The target is a Bacteroidota toxin, or possibly one domain of it: MATKDEVESFLAELHAKLKIRDVIYKPRGKNQQTLLDLEITSLQRTKEIESLTVSDYSEGPLDEILDKGTDMWVFGINIKGKEVYIKLSKGIPDGPVICHSFHVAEHKMKYPFKK

The starting design is a 77-residue helical minibinder: QESLLEEYKDEMARYFRWLAEEAFYRAGGDLKKVLKLLREKVKELEKEYDEEEMAYFYELYPEIMAELEKEEEEENQ

Predicted complex (target, then binder):
Amino acid sequence: MATKDEVESFLAELHAKLKIRDVIYKPRGKNQQTLLDLEITSLQRTKEIESLTVSDYSEGPLDEILDKGTDMWVFGINIKGKEVYIKLSKGIPDGPVICHSFHVAEHKMKYPFKK
Amino acid sequence: QESLLEEYKDEMARYFRWLAEEAFYRAGGDLKKVLKLLREKVKELEKEYDEEEMAYFYELYPEIMAELEKEEEEENQ
Repeated sequence: MATKDEVESFLAELHAKLKIRDVIYKPRGKNQQTLLDLEITSLQRTKEIESLTVSDYSEGPLDEILDKGTDMWVFGINIKGKEVYIKLSKGIPDGPVICHSFHVAEHKMKYPFKK
Repeated sequence: QESLLEEYKDEMARYFRWLAEEAFYRAGGDLKKVLKLLREKVKELEKEYDEEEMAYFYELYPEIMAELEKEEEEENQ
């Protein structure tokens, strides 16, 4: 579980990276199906990621199972009445943001910093 | 109309290019270490993706896969 300051730092780094490079999306049928179900484009998906705030934080950083890598951070947002699970990592220095998950949440998510 | 299949293939290509970029970073530019790291990643991907998806990945990086196969043969000799 991260502190509010740690989430703010992660989002600041994410926003800086997004000014330089597009998000890299891990290909998953579930993530693609979510775009179809919500009737949103990949560009709209990127805009939702760009607009994440501390209030959207749910959990992380999650432990990396394999060798070194960036930790994974989980956010949730509402899109067209659906709660959407978003999992991101920062990749490497001067590299892109990586989106590992973008799909309708399977369980109700918690938001530690939402007022 | 670009189909959602074409968008998915584009995501696969960008993601695989990212995996190579990550491997170069971690290997410090050492091509043999890059190939070793990518071999490990490919084995993980084979657990997540079906044969059609993996075939597309192999089409994108045939030179990398050929080098990995060559090194395996030399190790087994």

The site consists mostly of loops. Target residues I24 to R28 form one stretch, while G91, I92, P93 and P96 join the strand residue I98 in a largely nonpolar patch. The target's R21, K26 and R45 supply positive charge. The binder lays its first helix across this surface, supported by its second helix and the following loop. All structures and binding changes described here are computed predictions, not observations.

## Mutant 1: R14W, E44H, Y49M

The binder receives R14W, E44H and Y49M, and predicted binding declines. M49 still rests on target P27 but loses the tyrosine's hydrogen bond to its backbone, a plausible cost. Binder Y8 also leaves target R28. W14 only grazes the target, and new contacts from H44 to target L66 and E11 to target Y25 apparently do not compensate.

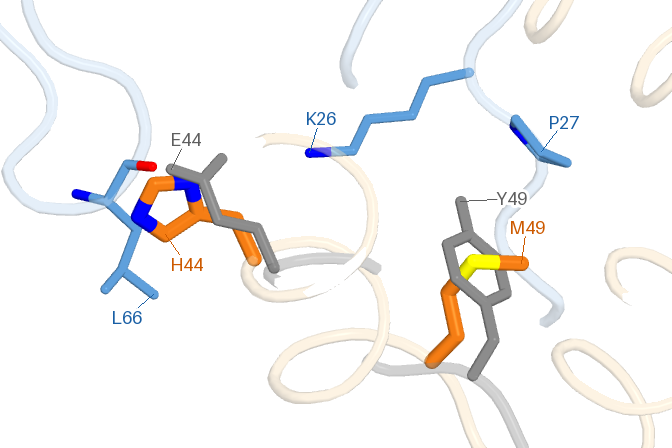
Y49M and E44H with target K26, P27 and L66, showing old side chains in gray, new ones in orange and target residues in blue. The close-ups each come from a single predicted structure, whose polar contacts are dashed; some don't hold up in repeat predictions, and the text doesn't count them.

## Mutant 2: L4Y, Y8E, Y15D

With L4Y, Y8E and Y15D, the modelled complex appears far less stable than the working design. No reliable pose emerges. Previously, L4 met target L36, while Y8 and Y15 flanked target P27. Replacing both rings with carboxylates probably removes important nonpolar packing.

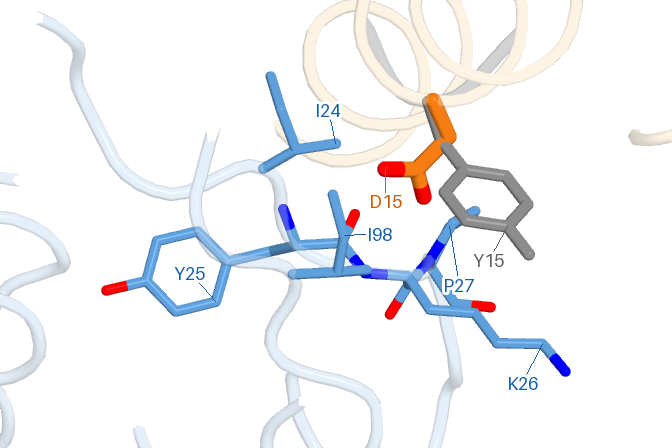
Y15D laid onto the earlier design's pose, with target I24 to P27 and I98.

## Mutant 3: W18Y, R26Y, Y56V

After W18Y, R26Y and Y56V, expected affinity is about level with the working design. Y18 gives up target G91 but hydrogen-bonds to the backbone of target I92. Y26 trades a backbone hydrogen bond with target K68 for contact with that same isoleucine, which binder E21 and E22 now also reach. Position 56 stays outside the interface. The mutations are not kept.

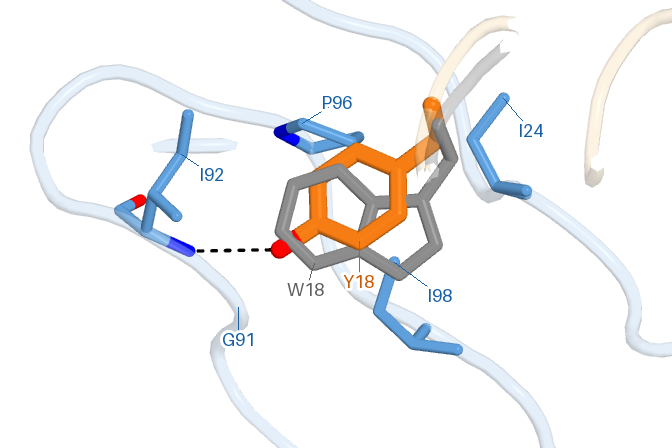
W18Y with target I24, G91, I92, P96 and I98.

## Mutant 4: Y25E, R26D

Following Y25E and R26D, the design is predicted to bind more weakly. The Y25 ring covered target I92 and P93, whereas glutamate only brushes the isoleucine. D26 forms a salt bridge with target K68, but binder E21 loses its own with target R21. The new ion pair seems a poor exchange.

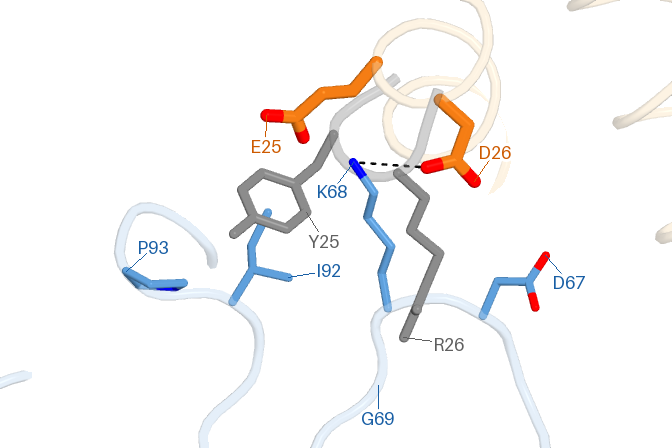
R26D and Y25E with target K68, I92 and P93.

## Mutant 5: R14I, Y15E

The computed effect of R14I with Y15E is strongly unfavorable, and the binder cannot be placed with confidence. R14 had only skimmed target I24, whereas Y15 lay against target I24, K26 and P27, making the lost ring the likelier cause.

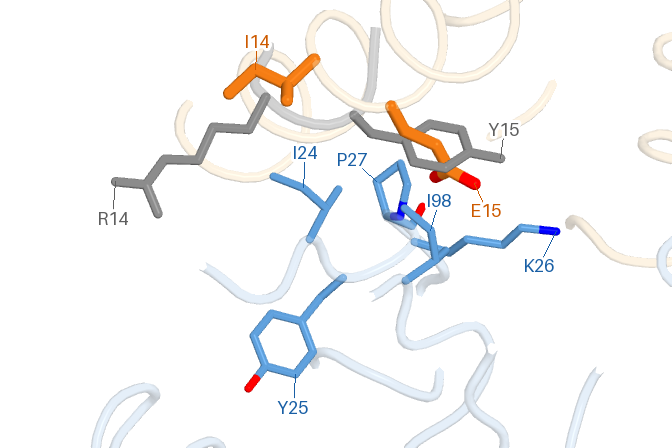
Y15E and R14I with target I24 to P27 and I98.

## Mutant 6: R14N, W18Y, R26Y

Together, R14N, W18Y and R26Y help predicted binding, and this mutant becomes the working design. Y18 again hydrogen-bonds to the backbone of target I92, with binder E21, E22 and Y26 gathered around that residue. Binder E11 also gains contact with target Y25.

Mutant 3 shared both tyrosines without benefit, so the difference lies in adding N14 or retaining Y56. Neither makes substantial target contact, leaving the reason unclear.

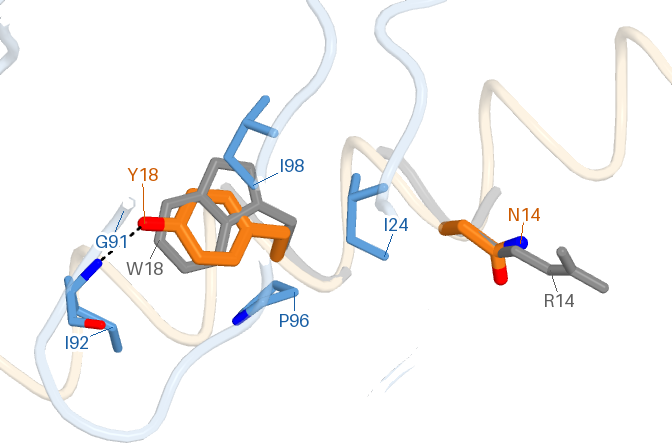
W18Y and R14N with target I24, I92, P96 and I98.

## Mutant 7: E22R, E67L

E22R and E67L are introduced, and modelled binding declines. R22 lies against target I92 as the glutamate did, but binder Y18 loses its packing there. Since position 67 has no lasting target contact, the arginine may be disturbing its neighbors.

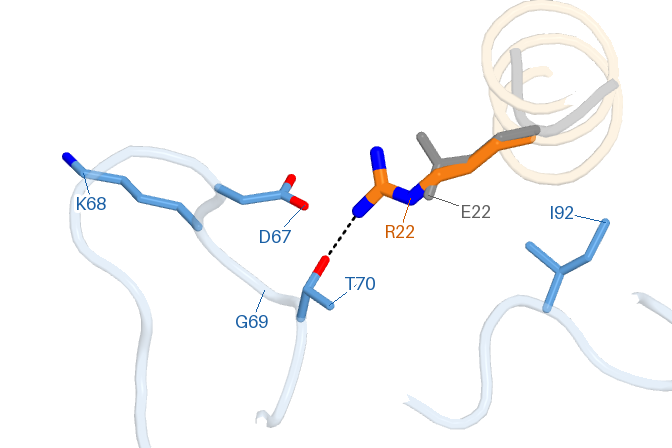
E22R with target D67 to T70 and I92.

## Mutant 8: Y18F, E48K

Carrying Y18F and E48K, the complex is predicted to be much less stable. Lacking the hydroxyl, F18 loses both the hydrogen bond and the packing with target I92. K48 turns a salt bridge with target K26 into an encounter between positive charges. Both mutations plausibly contribute.

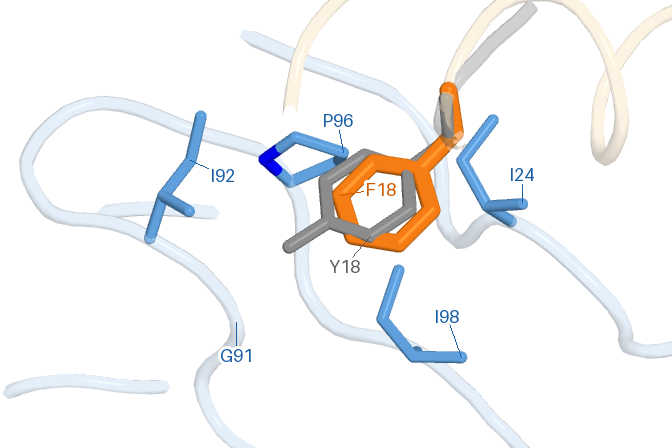
Y18F with target I24, I92, P96 and I98.

## Mutant 9: E7N, Y18W, Y25D

After E7N, Y18W and Y25D, a large loss of affinity is expected. W18 retains target I24, P96 and I98, but binder positions 18, 21, 25 and 26 all release target I92, and D25 also leaves target P93. N7 makes only glancing contacts. Tryptophan did reach the isoleucine in the starting design, so the short, charged D25 may be largely responsible.

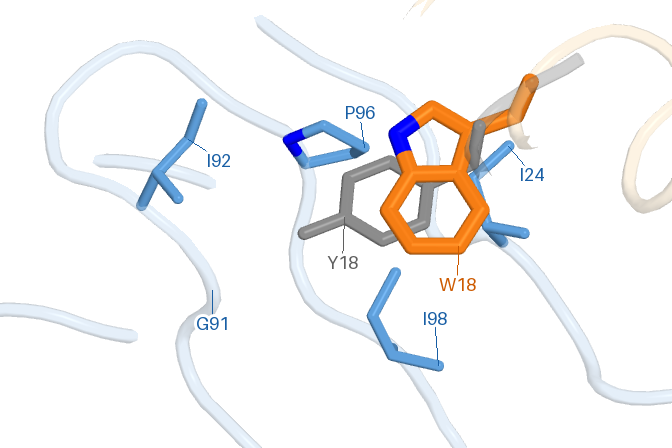
Y18W with target I24, I92, P96 and I98.

## Mutant 10: Y18F, Y25H

With Y18F and Y25H, computed binding is weaker. H25 preserves the contacts with target I92 and P93, while F18 again loses its hydrogen bond and packing to that isoleucine. The repetition suggests that the hydroxyl matters, although histidine's smaller, more polar ring may also cost something.

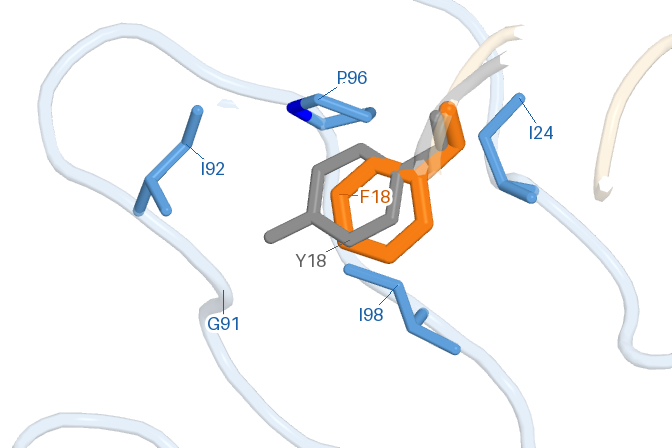
Y18F beside target I24, G91, I92, P96 and I98.

## Mutant 11: E7S, M12E, E44F

The predicted effect of E7S, M12E and E44F is highly unfavorable. E12 still meets target P27, but puts a charge where methionine offered a nonpolar surface, probably at a cost in desolvation. Binder Y18 loses target I24, and E21 loses its bridge to target R21. S7 remains peripheral. Added contacts from F44 to target L66, and from E48 and Y49 to target R28, do not rescue the mutant.

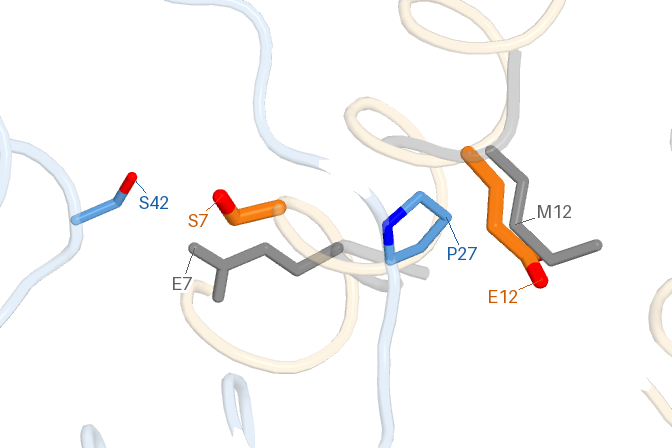
M12E and E7S with target P27 and S42.

## Mutant 12: Y15W, E21T, Y26I

Combining Y15W, E21T and Y26I hurts modelled binding. The larger W15 keeps the tyrosine's contacts and adds target I98. However, T21 cannot form the salt bridge with target R21, I26 leaves target I92, and binder Y18 slips off target I24. These losses could mask any benefit from tryptophan.

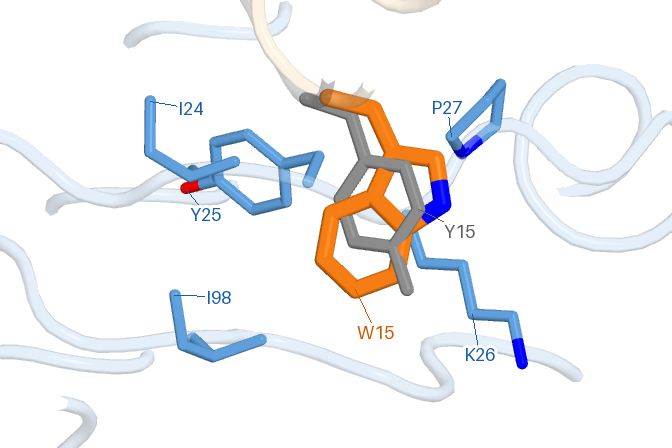
Y15W with target I24 to P27 and I98.

## Mutant 13: Y8W, N14T

The binder takes Y8W and N14T, and the predicted outcome is a decline. Y8 touched target P27, R28 and Q32, but W8 keeps only the proline. Although T14 settles against target I24, binder L4, E11 and E21 lose contacts with target L36, Y25 and R21, respectively. The bulkier ring may shift the helix.

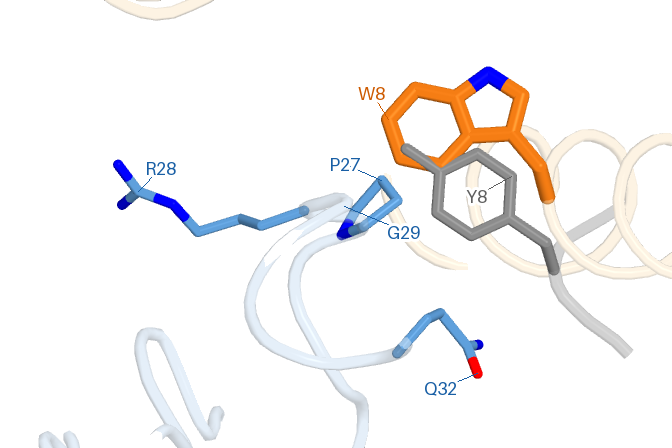
Y8W with target P27, R28, G29 and Q32.

## Mutant 14: Y15S, E22W, Y26F

Bearing Y15S, E22W and Y26F, the modelled complex appears far less stable, with no dependable pose. E22 and Y26 both bordered target I92, so their replacement may matter. Still, every mutant lacking a ring at binder position 15 behaves this way, and neutral serine suggests that lost packing counts even without added charge.

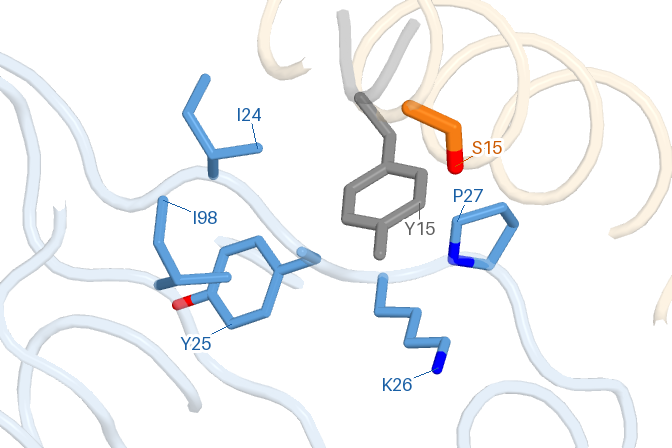
Y15S laid onto the earlier design's pose, with target I24 to P27 and I98.

## Mutant 15: S3N, E44G, E67L

After S3N, E44G and E67L, predicted affinity is roughly unchanged, and the working design stands. Binder positions 3 and 67 make no persistent target contact, and glycine removes only a faint touch on target L66.

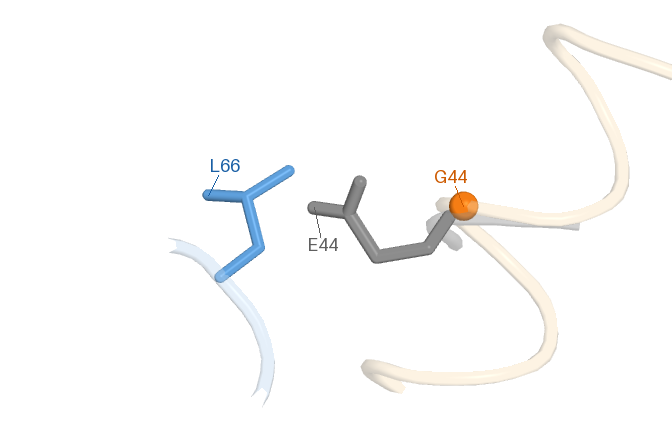
E44G with target L66.

## Mutant 16: R39E, E71M

Following R39E and E71M, the design is predicted to bind more strongly, and both mutations are kept. They sit on the binder's second and third helices, with no steady contact to the target before or after, so the contacts do not explain the gain.

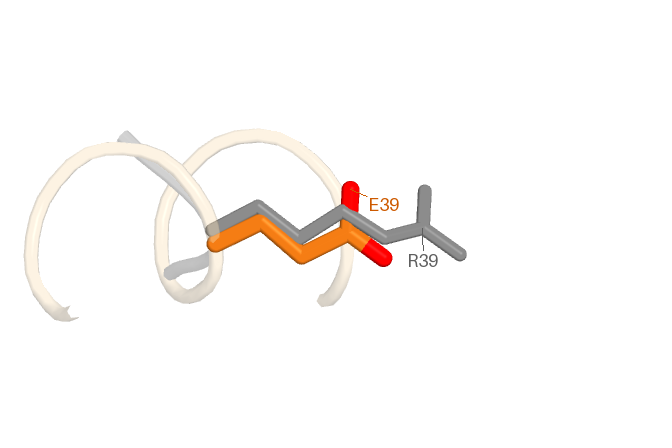
R39E, with no target residue near enough to be drawn.

## The resulting design

Mutant 16 is the best overall, carrying R14N, W18Y, R26Y, R39E and E71M, with far better predicted binding than the start: QESLLEEYKDEMANYFRYLAEEAFYYAGGDLKKVLKLLEEKVKELEKEYDEEEMAYFYELYPEIMAELEKMEEEENQ

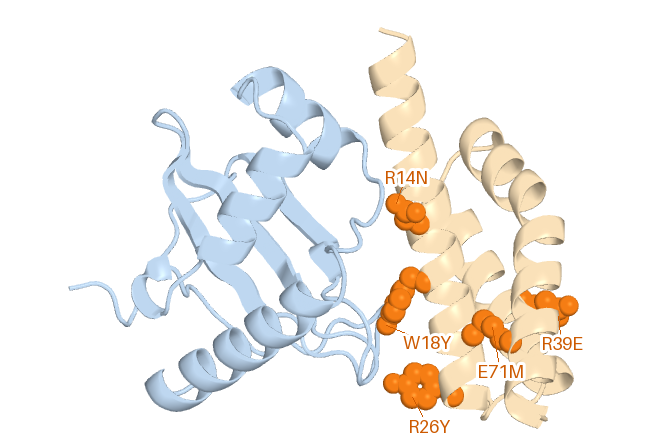
The final complex, with the target in pale blue, the binder in pale orange and side chains that differ from the start as orange spheres.

The predictions favor a helix that lays aromatic rings along both target loops, although no mutation is tested alone. Around target P27, they favor a ring at binder position 15, tyrosines at 8 and 49, and nonpolar M12, with L4 reaching target L36. Around target I92, they favor binder Y18 for its hydrogen bond to the backbone, supported by rings at 25 and 26 and by E22. Binder glutamates complement the basic surroundings: E11 pairs with target R45, E21 with target R21, and E48 with target K26 and R28.

The same predictions argue against small or acidic residues at binder position 15, acids at 8, 12 or 25, and positive charge at 22 or 48. Even aromatic swaps deserve caution, since mutants carrying W8 or F18 lose contacts that tyrosine makes.